Side-chain substitutions in an antibody Fv modelled against a bacterial S4 domain protein

The starting design is an antibody Fv modelled against a bacterial RNA-binding S4 domain-containing protein, where it sits over a helix and the loops around it. Everything said here about binding, structures and outcomes alike, comes from computed predictions and not from measurement.

Target sequence: MNVQHFELDREFITLDNLLKFLAIASSGGAAKVMVAEGLVKVNGEIEQRKTRKLRAGDVVRVHGGEEIHITGGVSPQ

Starting design: VH: EVQLVQSGAEVKKPGASVKVSCKASGYSFTNNWIHWVRQAPGQGLEWIGGIYPNTGRTKYRQKFQGRVTMTADTSTSTVYMELSSLRSEDTAVYYCARSGSPRFLLSSLFPFDVWGQGTLVTVSS VL: DVQVTQSPSSLSASVGDRVTITCRSSQSLENSEDTSLLSWYLHKPGKAPQLLIYEASNRESGVPDRFSGSGSGTDFTLTISSLQPEDFATYYCMQTYSTLQTFGQGTKVEIK

Numbering runs sequentially along each chain and follows no antibody scheme. Heavy-chain W33, Y52, L109 and F110 gather around target F21, and heavy-chain R57 forms a salt bridge with target E66. Light-chain S32 and E33 hydrogen bond to target D16 and N17, while CDR-L3 lies along target K20, A23, S26 and S27. Each design below makes one substitution in the best design so far and is compared with it.

Light-chain S98Y is predicted to bind worse. This CDR-L3 serine only grazes target K20 and S26, and with tyrosine there the Fv cannot be placed reliably. A large ring may be hard to accommodate in this part of the loop.

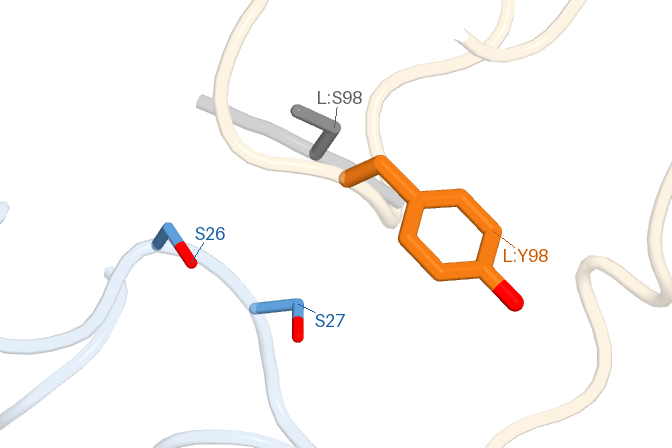
Light-chain S98Y laid onto the earlier design's pose near target S26 and S27, with the old side chain gray, the new one orange and target residues blue. Dashes in these pictures mark polar contacts in a single prediction; the text goes by what most predictions agree on, which may be fewer bonds.

Heavy-chain F110T leaves predicted binding about the same. The phenylalanine, in CDR-H3, rests against target K20 and F21, whereas threonine just reaches K20. The ring apparently contributes less than its contacts suggest, but with nothing gained, F110 stays.

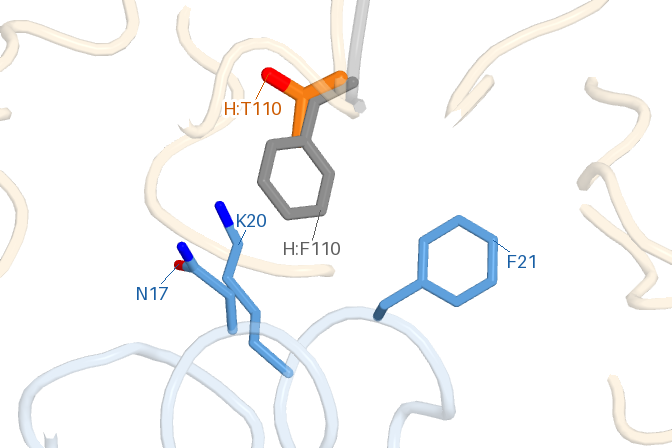
Heavy-chain F110T with target N17, K20 and F21.

Heavy-chain F110E also makes no real difference to predicted binding. Glutamate trades the ring's packing for a salt bridge with target K20. Elsewhere, light-chain T99 gains contact with target K20 and a hydrogen bond to the target S26 backbone, while heavy-chain R103 loses its backbone hydrogen bond to target D9. The gains and losses may cancel, and the substitution is not kept.

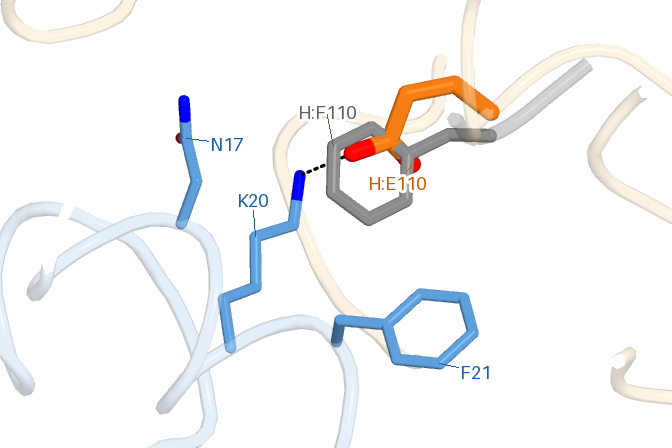
Heavy-chain F110E with target N17, K20 and F21.

With light-chain S98D, the design is predicted to bind worse. Serine's faint contact with target K20 and S26 gives way to a complex too uncertain to interpret. Aspartate is far smaller than tyrosine, so bulk alone cannot explain both results; the position may prefer something both small and neutral.

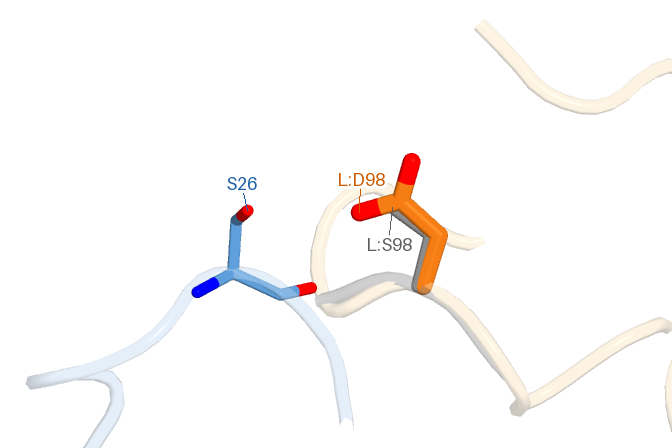
Light-chain S98D laid onto the earlier design's pose, with target S26.

Light-chain Q101K is predicted to bind worse as well. This CDR-L3 glutamine has no consistent contact with the target, and the lysine version finds no dependable placement. The contacts do not explain the result.

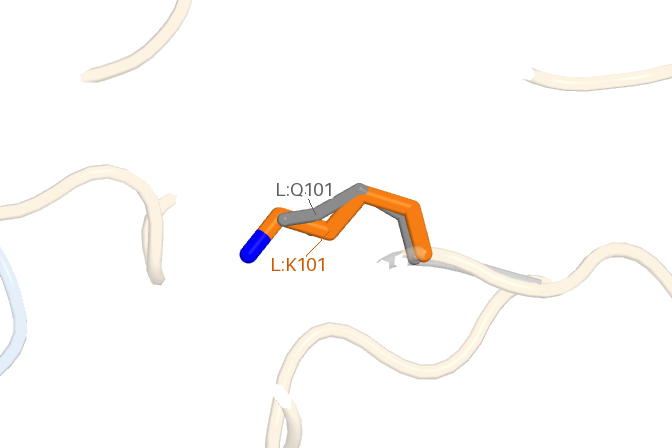
Light-chain Q101K laid onto the earlier design's pose, with no target residue close enough to draw.

Heavy-chain G100Y worsens predicted binding. The glycine, in CDR-H3, lightly brushes target F21, and the tyrosine design has no trustworthy binding geometry. The loop may need glycine's small size or backbone freedom. The starting design remains the best design so far.

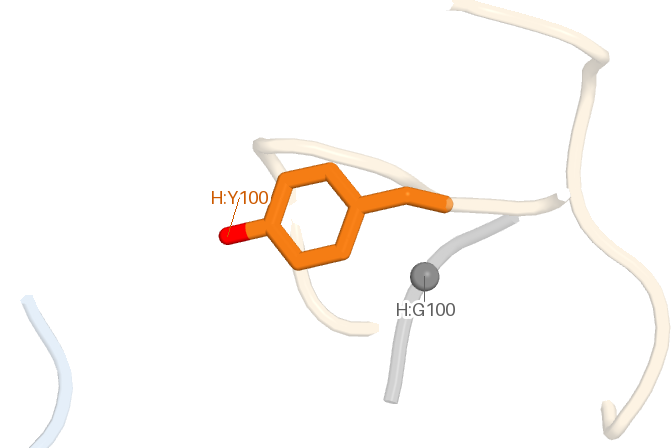
Heavy-chain G100Y, with no target residue close enough to draw.

Light-chain Y97E is predicted to bind better. The CDR-L3 tyrosine lies against target S27 and hydrogen bonds through its backbone to target K20. Glutamate hydrogen bonds to the backbone of target G28 and G29, and its own backbone pairs with that of G28. Light-chain T99 also gains a hydrogen bond to the target S26 backbone, while heavy-chain R103 loses its bond to target D9. The target glycines begin a helix, where exposed backbone NH groups typically welcome a negative charge, and that probably explains the gain. E97 is carried forward.

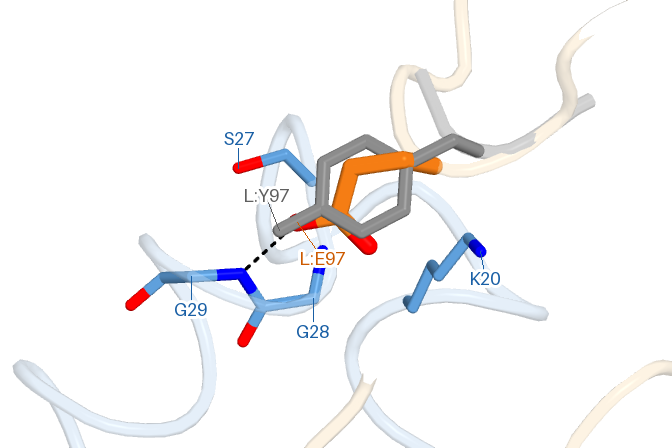
Light-chain Y97E with target K20, S27, G28 and G29.

Heavy-chain S107T is predicted to bind about as well as the best design so far. In that design the CDR-H3 serine only skims target N17, and threonine makes no lasting contact. Heavy-chain P102 picks up packing against target F6 and F21 and a backbone hydrogen bond with target D9, but with no net benefit, so S107 stays.

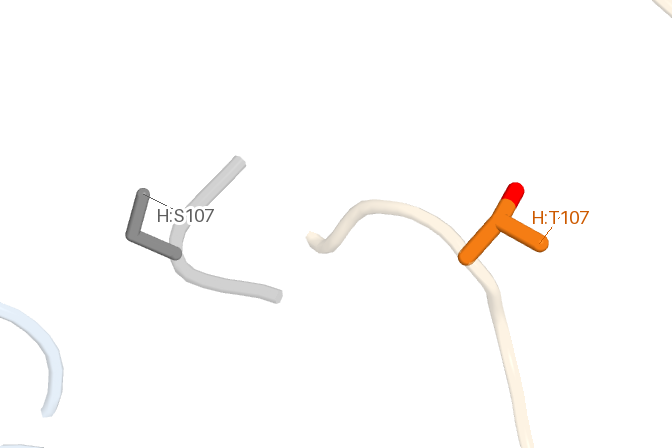
Heavy-chain S107T with the old binder laid onto the new pose and no target residue close enough to draw.

Predicted binding is essentially unchanged by heavy-chain F104H. Either ring at this CDR-H3 position makes only glancing contact with target R10, which suggests a peripheral site. The phenylalanine is retained.

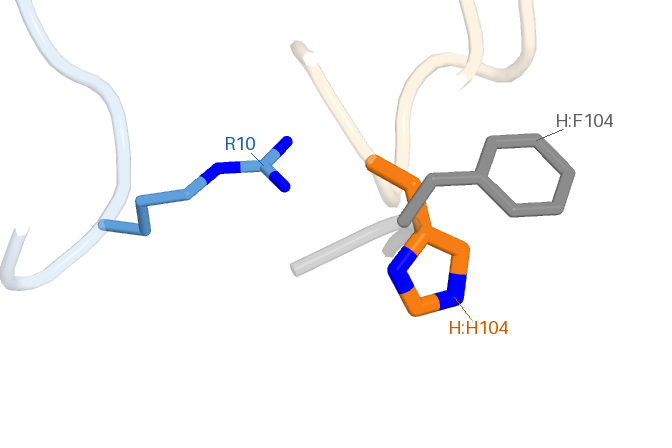
Heavy-chain F104H with target R10.

Light-chain S98Y, now made next to E97, is predicted to bind worse. Serine hardly meets target S26 and S27, whereas tyrosine settles against S27. Heavy-chain W33 gains contact with target L22, and heavy-chain N54 a hydrogen bond to the target H5 backbone. However, light-chain E97 loses its backbone pairing with target G28. Disturbing that neighbor plausibly costs more than the added contacts return, and S98 stays.

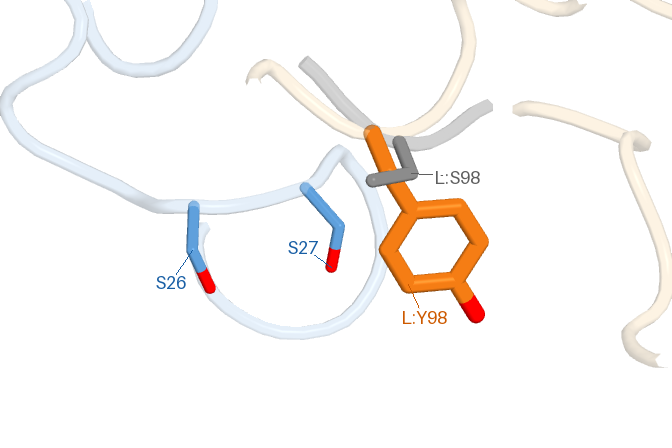
Light-chain S98Y with target S26 and S27.

Heavy-chain L109I comes out about level in predicted binding. The CDR-H3 leucine packs against target I13 and F21; isoleucine holds no steady contact, although heavy-chain S108 now meets target N17. Either that compensates or the leucine's packing is worth little. The substitution is not carried forward.

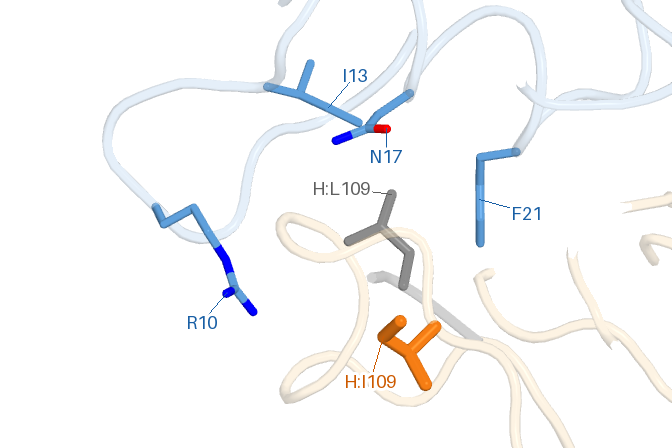
Heavy-chain L109I with target R10, I13, N17 and F21.

Light-chain E97Q is predicted to bind far worse. Glutamate holds the backbone of target G28 and G29, while the glutamine design cannot be docked with any confidence. The comparison is useful because glutamine has nearly the same shape and can still hydrogen bond, but is neutral. That points to the negative charge as the important feature, and E97 stays.

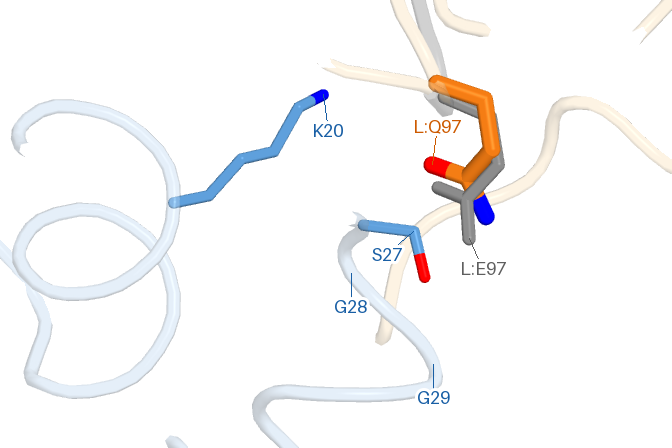
Light-chain E97Q with target K20, S27, G28 and G29.

With heavy-chain T55H, the design is predicted to bind better. The CDR-H2 threonine touches only target Q4. Histidine keeps that contact, reaches target L22 and hydrogen bonds to the backbone of target H5, in a strand. Heavy-chain W33 and R57 also gain packing against target L22, as does light-chain T99 against target A23. A longer side chain with a flat ring and polar nitrogens seems well suited to a spot where strand backbone lies beside a hydrophobic residue. H55 joins light-chain E97 in the best design so far.

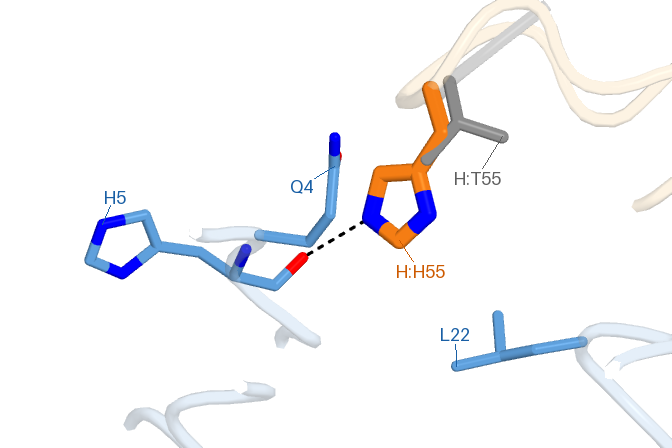
Heavy-chain T55H with target Q4, H5 and L22.

Light-chain E97Y, which restores the starting residue, is predicted to bind far worse. In the best design so far, glutamate forms a salt bridge with target K20 as well as bonding to the backbone of target G28 and G29. Tyrosine keeps only the backbone hydrogen bond to K20. The Fv shifts, with heavy-chain L109 leaving target F21 and heavy-chain R57 gaining a hydrogen bond to target Q4. Heavy-chain H55 apparently cannot make up for the missing carboxylate, so E97 is retained.

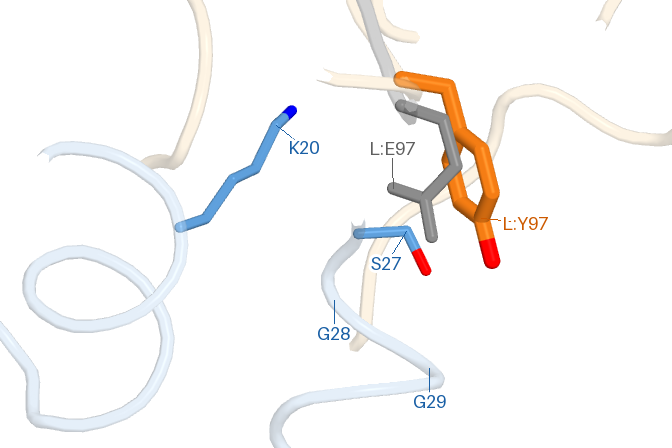
Light-chain E97Y with target K20, S27, G28 and G29.

Heavy-chain Y52S makes predicted binding far worse. The CDR-H2 tyrosine covers target F21 and L22, and with serine no convincing complex emerges. Serine is presumably too short and polar to cover this hydrophobic patch. Y52 stays, and the contrast with heavy-chain F110 shows that aromatic rings touching the same target residue can differ greatly in importance.

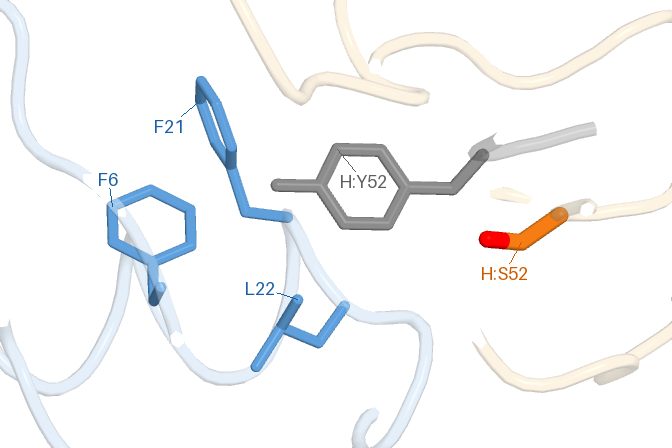
Heavy-chain Y52S with target F6, F21 and L22.

Light-chain L37E is predicted to bind better. The CDR-L1 leucine scarcely reaches target K20, whereas glutamate forms a salt bridge with it. Light-chain E97 gives up its salt bridge and backbone hydrogen bond to K20 and packs against target G28. Heavy-chain S107 gains a backbone hydrogen bond to target R10 and heavy-chain L109 gains contact with target N17, while light-chain T99 loses target A23. One reading is that the glutamates now divide the work, with E37 pairing with the lysine and E97 capping the helix. E37 is carried forward.

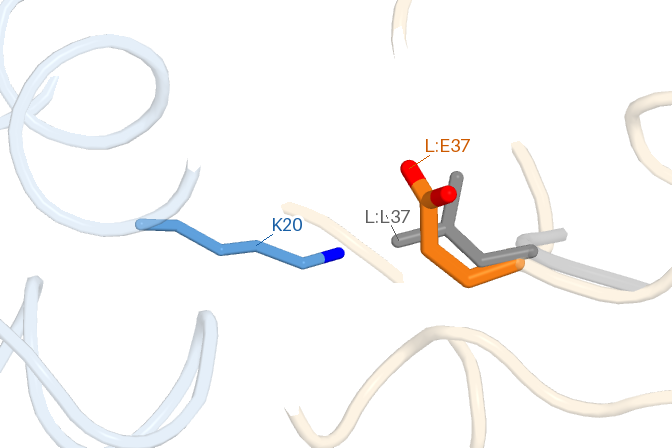
Light-chain L37E with target K20.

Light-chain T96D is predicted to bind worse. The CDR-L3 threonine hydrogen bonds through its backbone to target K20; aspartate keeps that bond and adds a salt bridge, but heavy-chain S107 loses its bond to target R10. With light-chain E37 and E97 already nearby, another acid may bring more repulsion and desolvation cost than the shared lysine can repay. T96 stays.

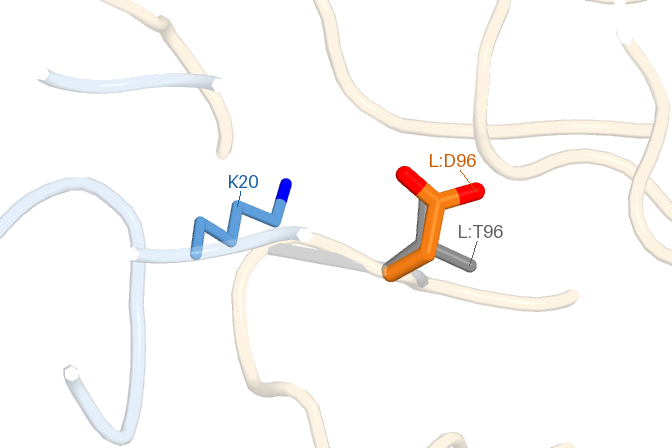
Light-chain T96D with target K20.

The best design overall carries light-chain Y97E, heavy-chain T55H and light-chain L37E. It is predicted to bind far better than the starting design, and its interface is modelled with confidence.

Final design: VH: EVQLVQSGAEVKKPGASVKVSCKASGYSFTNNWIHWVRQAPGQGLEWIGGIYPNHGRTKYRQKFQGRVTMTADTSTSTVYMELSSLRSEDTAVYYCARSGSPRFLLSSLFPFDVWGQGTLVTVSS VL: DVQVTQSPSSLSASVGDRVTITCRSSQSLENSEDTSELSWYLHKPGKAPQLLIYEASNRESGVPDRFSGSGSGTDFTLTISSLQPEDFATYYCMQTESTLQTFGQGTKVEIK

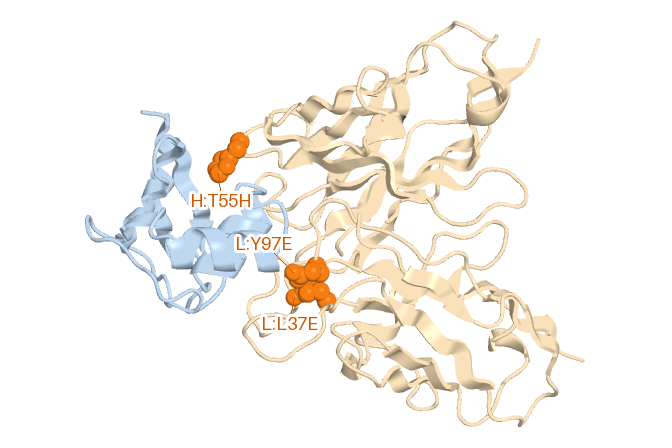
The whole final complex, with the target pale blue, the binder pale orange and the side chains that differ from the start shown as orange spheres.

Against this target, the predictions favor well-placed acids on the light-chain side and ring-shaped side chains on the heavy-chain side. Light-chain position 97 wants glutamate facing the helix start at target G28 and G29, and light-chain position 37 does better with glutamate to pair with target K20. Heavy-chain position 52 wants its tyrosine over target F21 and L22, and heavy-chain position 55 favors histidine, which spans target L22 and the H5 backbone. Heavy-chain W33 and R57 and light-chain S32, E33 and T99 also make contacts, but their preferences are untested. Heavy-chain positions 104, 107, 109 and 110 tolerate the substitutions tried without benefiting from them.

The predictions argue most strongly against removing the charge at light-chain 97 or cutting heavy-chain 52 down to serine. They also disfavor an extra acid at light-chain 96 once target K20 has a partner, even though it adds a salt bridge. Finally, they favor keeping light-chain S98 small and neutral, light-chain Q101 over lysine and heavy-chain G100 over tyrosine, so a residue with little target contact should not be assumed free to change.